Changing a minibinder against a Roadblock/LAMTOR2 domain protein

The target is a Roadblock/LAMTOR2 domain-containing protein from Marchantiales.

Target sequence: MADAPPAAPDGTPAAPAPKPPKPLPRRESQRDRDRVQRNSLSEVEETIKRIGSHRGIVGVLIANGDGIPLKSTLDDQTTLKYAAFITPLAHRAKTITKSHDAKDELTLLRIRTRTNEIIVTSDRDFYLIVAQKTSFLD

Starting binder sequence: MSEKEFNKWMDRILKILVTALLDPGFPDDFIEDKRRLLRWLVKLMMATPEEREEIIKEPEVFVDEVERKLEEQ

Modelled complex:
Amino acid sequence: MADAPPAAPDGTPAAPAPKPPKPLPRRESQRDRDRVQRNSLSEVEETIKRIGSHRGIVGVLIANGDGIPLKSTLDDQTTLKYAAFITPLAHRAKTITKSHDAKDELTLLRIRTRTNEIIVTSDRDFYLIVAQKTSFLD
Amino acid sequence: MSEKEFNKWMDRILKILVTALLDPGFPDDFIEDKRRLLRWLVKLMMATPEEREEIIKEPEVFVDEVERKLEEQ
């Protein structure tokens, strides 16, 4: 009496694609999070527009030290540009201030161009960046 | 806390920060207030709804005081 083991399957046929994973989480949970975030920015944007009608504010942006935007009233392309270019500049200004006098500290950075002034302040690795039209600076 | 109340706090803190930044006479005694407000704003932005209630308790008196300082400029 031979115990024939069950034939091993060839074991290595192209495994069918694995069964799909459990159904994906409903897209609604991801959209709900995104929509809530956008609604909060919308109300901040309305506050900025009210202030901006009297002060020439073009936009407000919060970014971290890696140049990653956290909140912005600006369009996505402008947000990415400002976050990517302004935060390293502000970081350098902070370093220069400390190199000059270790007890000193950068409190405000203003970059004035013909059309805008960009005003930057920070705490630790977080930057608040405000853009204002230059015509309202006088 | 409700979304309405959360947005009201976010608007309030952001208005203070932006108003102070646009003031050319940015006072020295506002430097620490600015840091705390920005730190608090970031905490609120990153918080879950459950965390928001606890975060709000910490700065309420502080925010009132900073608003008075800015009005006196």

Every structure and binding outcome here is a prediction from modelled complexes, not a measurement.

1. Problem: The starting binder is our first reference. Classify the predicted effect on affinity of changing its Leu22 to Phe, Pro24 to Asn and Ile31 to Lys. Solution: Affinity-reducing. In the reference, Leu22 on helix 1 rests against target Arg55, Ile57 and Gln132, while on helix 2 Pro24 grazes target Arg110 and Ile31 meets Thr107. The variant has no reliable pose, so no single change can be blamed.

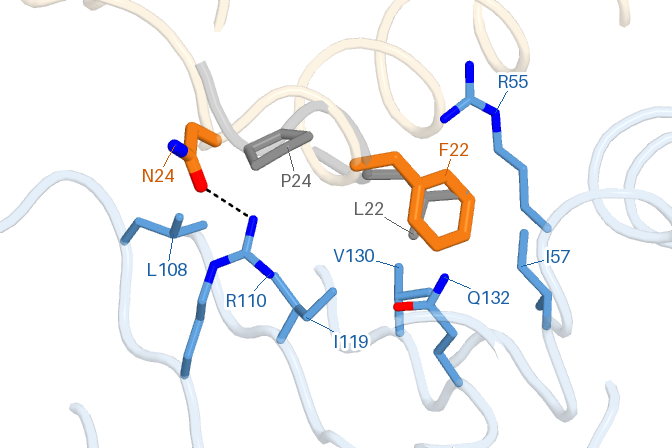
Leu22 to Phe and Pro24 to Asn near target Arg55, Ile57 and Arg110, with old side chains gray, new ones orange and target residues blue. Throughout, dashed lines are the polar contacts of just the one model drawn; a bond that most other predictions lack is treated as absent in the text.

2. Problem: If binder Met46 to Gln were built, would it be expected to beat the reference? Solution: Most likely, yes. Met46, on helix 2, has no lasting target contact, and Gln46 brushes target Phe126. So light a touch hardly explains the gain. This variant becomes the reference.

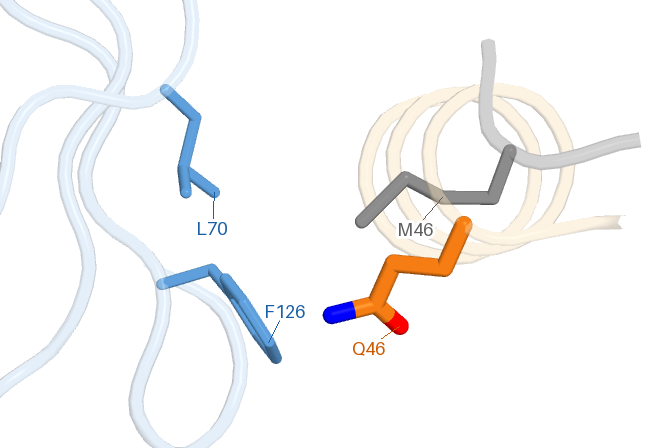
Met46 to Gln beside target Leu70 and Phe126.

3. Problem: Is predicted binding better after binder Asp11 to Asn? Solution: No, about the same. Asp11, on helix 1, sits near the like charge of target Glu43 and hydrogen-bonds to the Val44 backbone. Neutral Asn still touches target Val44 and bonds to Thr47 instead, apparently an even trade. Asp stays.

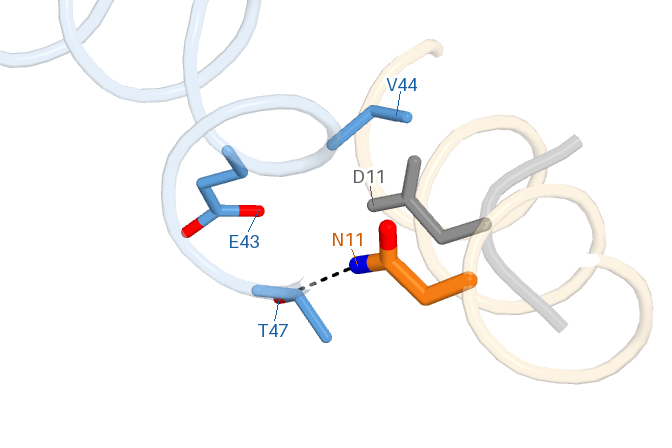
Asp11 to Asn with target Glu43, Val44 and Thr47.

4. Problem: Does binder Val61 to Gly help or hurt modelled binding? Solution: Neither. The pose moves, but this helix 3 position has no persistent target contact with either residue. The reference holds.

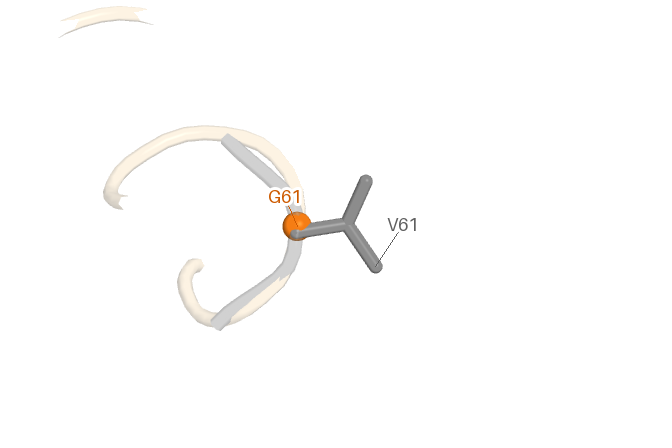
Val61 to Gly, with the old binder laid onto the new pose and no target residue close enough to draw.

5. Problem: Is the predicted effect on affinity of binder Glu3 to Phe, Arg39 to Val and Val42 to Leu positive, negative or null? Solution: Strongly negative. Glu3, on helix 1, only skims target Val36. On helix 2, Arg39 forms a salt bridge with target Asp123, and Val42 leans on Phe126. Losing the bridge may matter, but the variant has no trustworthy pose and the changes cannot be separated. All are dropped.

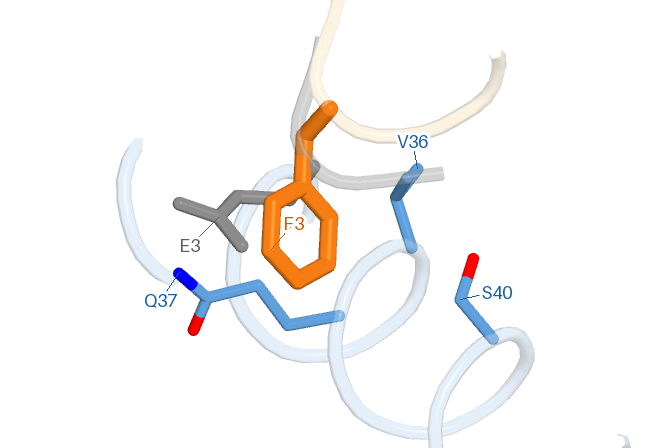
Glu3 to Phe near target Val36, Gln37 and Ser40.

6. Problem: Classify binder Leu22 to Ile by predicted affinity. Solution: Neutral. Ile, equally large and hydrophobic, meets the same target Arg55, Ile57 and Gln132. Binder Lys34 loses a hydrogen bond to the target Ser122 backbone at no evident cost. Leu stays.

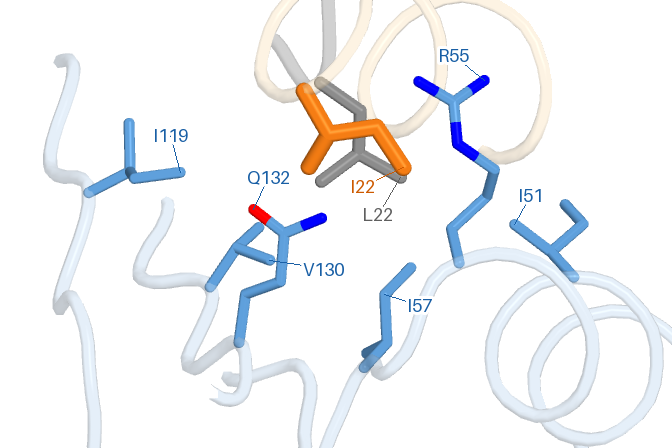
Leu22 to Ile among target Arg55, Ile57 and Gln132.

7. Problem: Would binder Val42 to Ile be expected to outdo the reference? Solution: Probably not; they would be even. Both branched side chains lie against the ring of target Phe126, and the extra carbon finds no new partner. Val stays.

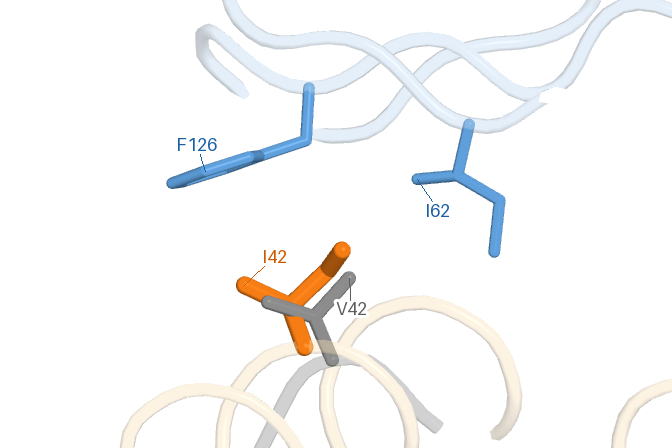
Val42 to Ile beside target Ile62 and Phe126.

8. Problem: Does modelled binding improve with binder Glu3 to Arg? Solution: No, it is essentially unchanged. Glu3's faint contact with target Val36 disappears, and Arg makes no lasting one. Charge seems unimportant at this fringe position, so the reference stands.

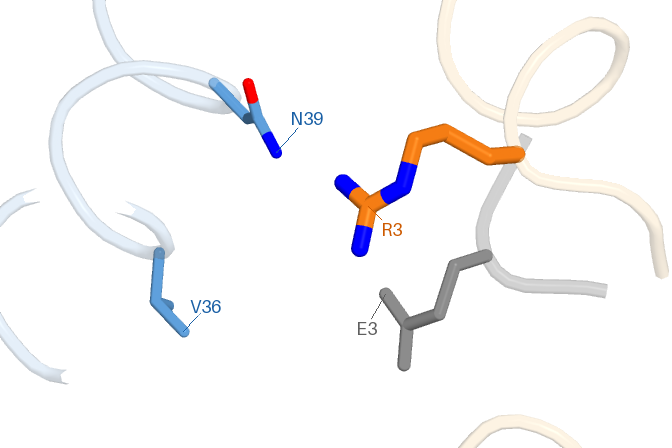
Glu3 to Arg near target Val36 and Asn39.

9. Problem: Do binder Asn7 to Glu, Lys15 to Gly and Pro27 to Ala together help or hurt predicted binding? Solution: They help, and this becomes the reference. On helix 1, position 7 leaves target Ser40 and grazes Lys71. Lys15 lies against target Thr47 and Ile51, whereas Gly only skims Val44, Thr47 and Ile48. Position 27, on helix 2, stays clear of the target.

The binder also repositions. Its Asp11 gains a salt bridge to target Lys71, and its Leu14 reaches target Val60 and Lys71. Binder Leu22, Phe26 and Lys34 lose their links to target Arg55, Leu108 and Thr121, respectively. Removing the long Lys15 side chain may let helix 1 settle differently, but no change is isolated.

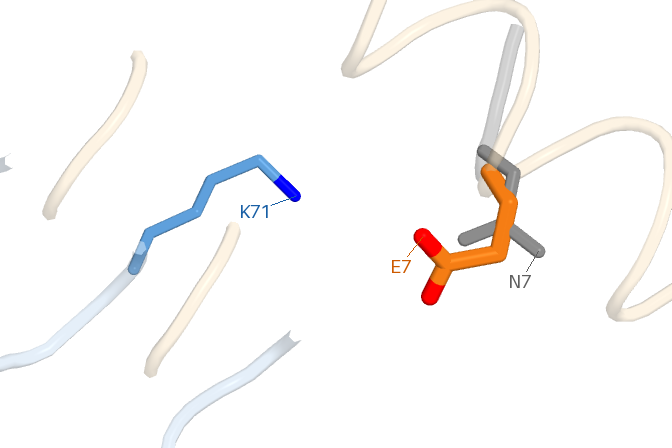
Asn7 to Glu near target Lys71, with the old binder laid onto the new pose.

10. Problem: Is the computed effect on affinity of binder Ile16 to Gly, Leu17 to Phe and Arg39 to Leu positive, negative or null? Solution: Strongly negative, so none is kept. On helix 1, Gly16 gives up light contacts with target Thr47 and Ile51, while Phe17 still meets Leu128. Leu39 touches target Asp123, Arg124 and Phe126 but cannot form Arg's salt bridge. The pose moves, and binder Val18, Leu41 and Met45 lose target Ile48, Ile62 and Leu70, respectively. Weaker hydrophobic packing and the missing bridge could both contribute.

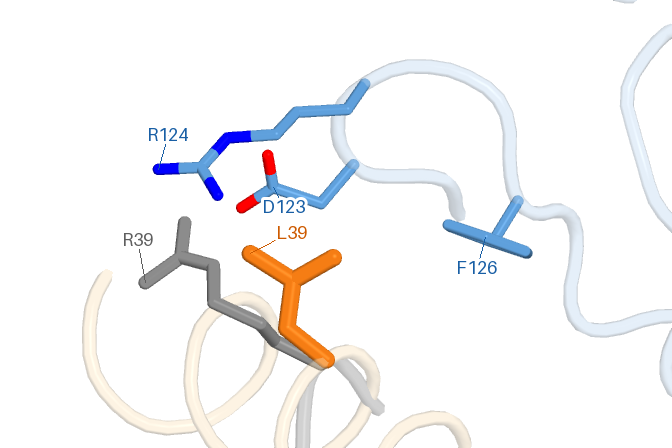
Arg39 to Leu by target Asp123, Arg124 and Phe126, with the old binder laid onto the new pose.

11. Problem: On the current reference, how does binder Val42 to Ile classify for predicted affinity? Solution: Neutral again. The pose changes, yet either residue contacts target Phe126, which suggests Val is already large enough. It stays.

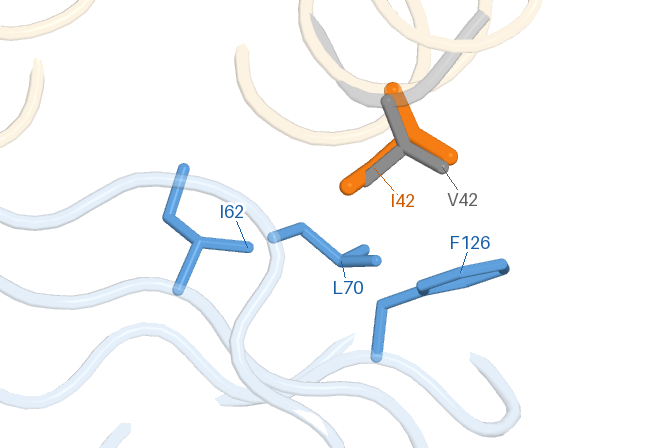
Val42 to Ile near target Ile62, Leu70 and Phe126, with the old binder laid onto the new pose.

12. Problem: If binder Lys34 to Val were built, would it be expected to beat the reference? Solution: Most likely, yes. Lys34, on helix 2, no longer holds a target contact, and Val lightly touches target Thr121. Neighbouring binder Arg35 gains contact with target Thr107 and a hydrogen bond to the Ser122 backbone. The shorter, uncharged side chain may help Arg35 settle. Val34 joins the reference.

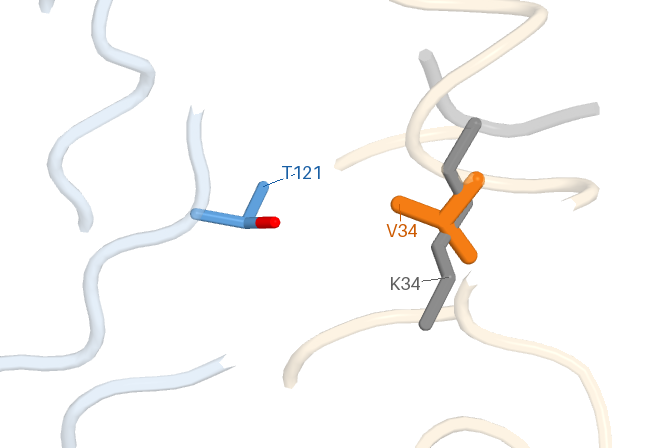
Lys34 to Val beside target Thr121.

13. Problem: Is predicted binding better after binder Thr19 to Ala? Solution: Better, yes, and it is carried forward. Both residues sit against target Ile51, while binder Leu22 loses target Ile57 and binder Met45 loses target Leu70. These contacts do not explain the gain. Ala's greater preference for helices might, by steadying helix 1.

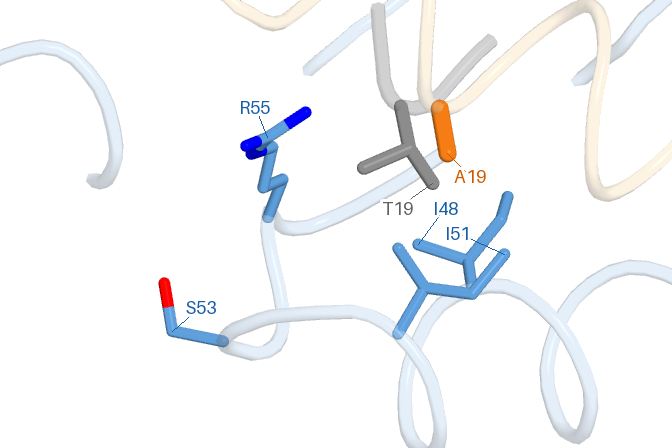
Thr19 to Ala near target Ile48, Ile51 and Arg55.

14. Problem: Does binder Gln46 to Leu help or hurt modelled binding? Solution: Neither. Gln now rests on target Phe126. Leu keeps that contact and adds target Leu70, while binder Asp11 reaches target Val44 in a shifted pose. Extra hydrophobic contact here brings no apparent benefit, so Gln stays.

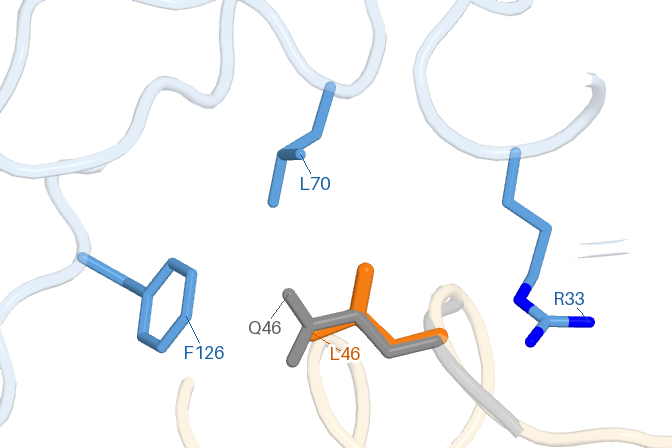
Gln46 to Leu by target Leu70 and Phe126, with the old binder laid onto the new pose.

15. Problem: Is the predicted effect on affinity of binder Leu22 to Val positive, negative or null? Solution: Null. Val keeps Leu's present partners, target Ile119 and Val130, and adds Ile57 and Gln132. Elsewhere, binder Asp11 gains target Val44, binder Ile16 loses target Ile51, and binder Met45 swaps target Ile62 for Leu70. These seem to cancel, and Leu stays.

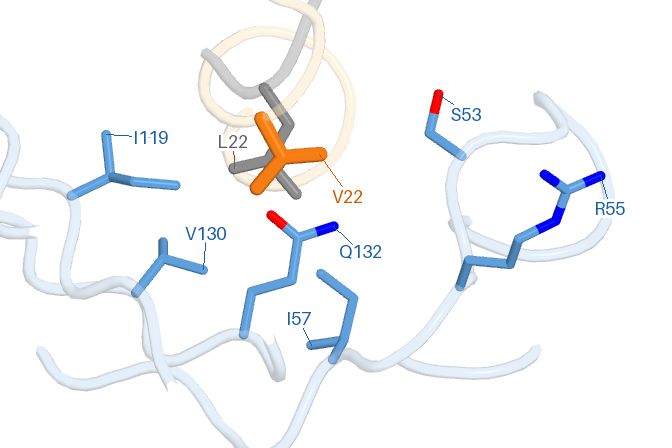
Leu22 to Val among target Ile57, Ile119, Val130 and Gln132.

16. Problem: Classify binder Lys8 to Arg by predicted affinity. Solution: Neutral. Lys8, on helix 1, already touches target Glu43, and Arg adds a salt bridge to it. Competition from water may make that pairing worth little. Lys stays.

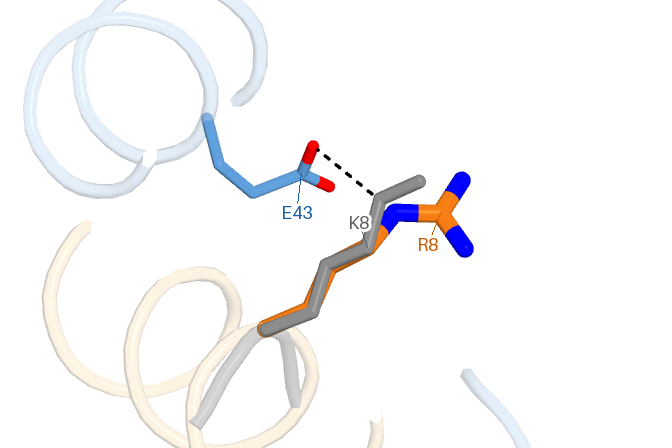
Lys8 to Arg beside target Glu43, with the old binder laid onto the new pose.

17. Problem: Would binder Met10 to Glu be expected to outdo the reference? Solution: Probably not; they would tie. Met10, on helix 1, has no stable target contact. In a shifted pose, Glu only brushes the oppositely charged target Lys71, and binder Asp11 gains target Val44. Neither appears to matter, so Met stays.

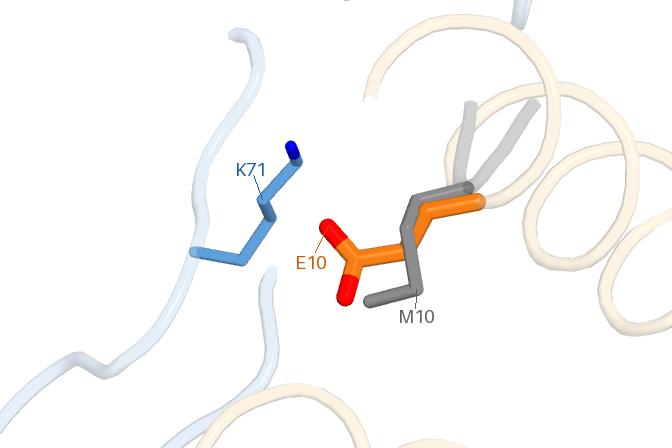
Met10 to Glu near target Lys71.

18. Problem: Is modelled binding better after binder Gly15 to Lys, Ile16 to Gln and Leu22 to Thr? Solution: No, it is far worse, and the reference stands. Lys15 presses on target Ile48, which Gly only skims. Gln16 trades target Ile51 for a faint touch on Val44. Thr22 leaves target Ile119 and Val130 for Ile57, Gln132 and a backbone hydrogen bond with Arg55. As the pose moves, binder Lys8 loses target Glu43 and binder Asp11 loses target Ser40. Added bulk and polarity may unseat helix 1, though each change's share is unknown.

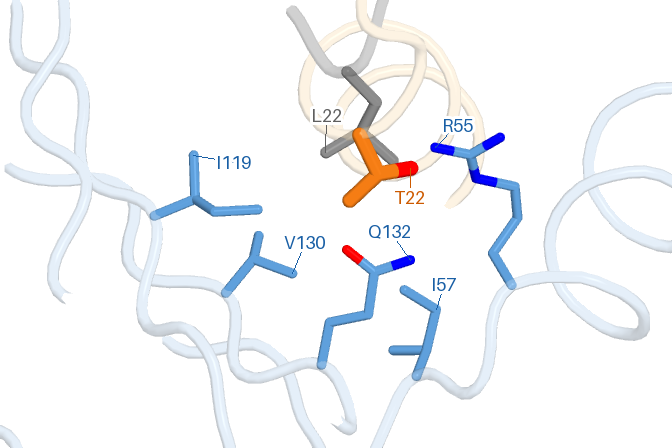
Leu22 to Thr among target Arg55, Ile57, Ile119 and Val130.

The best design is the reference from step 13, which has a confident modelled interface and is predicted to bind far better than the start. It carries Asn7 to Glu, Lys15 to Gly, Thr19 to Ala, Pro27 to Ala, Lys34 to Val and Met46 to Gln.

Final binder sequence: MSEKEFEKWMDRILGILVAALLDPGFADDFIEDVRRLLRWLVKLMQATPEEREEIIKEPEVFVDEVERKLEEQ

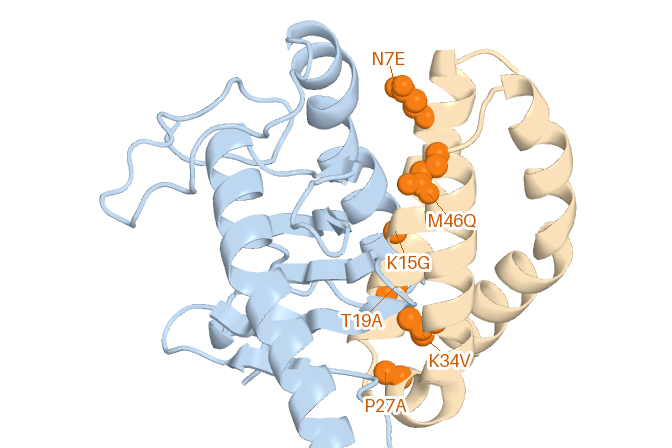
The final complex, with the target pale blue, the binder pale orange and the changed side chains as orange spheres.

So what does this target want? The predictions favor a hydrophobic core. Binder Leu14, Leu17, Val18, Leu21 and Leu22 cover target Val44, Ile48, Val60, Ile119, Leu128 and Val130, while binder Leu38, Val42 and Met45 cover target Ile62, Leu128 and Phe126. Position 22 accepts Leu, Ile or Val, and position 42 Val or Ile. Small residues are favored at 19 and 34, with Gly15 supported only as part of a group. Gln or Leu serves at 46.

Around that core, the best model pairs binder Asp11 with target Lys71, binder Arg35 with target Glu105, and binder Glu67 and Glu71 on helix 3 with target Arg50. The predictions argue against replacing binder Arg39, beside target Asp123, or Ile16, beside target Ile51, and against Phe or Thr at 22, although these warnings all come from combined changes. Charge changes at binder positions 3 and 10 offer no predicted gain.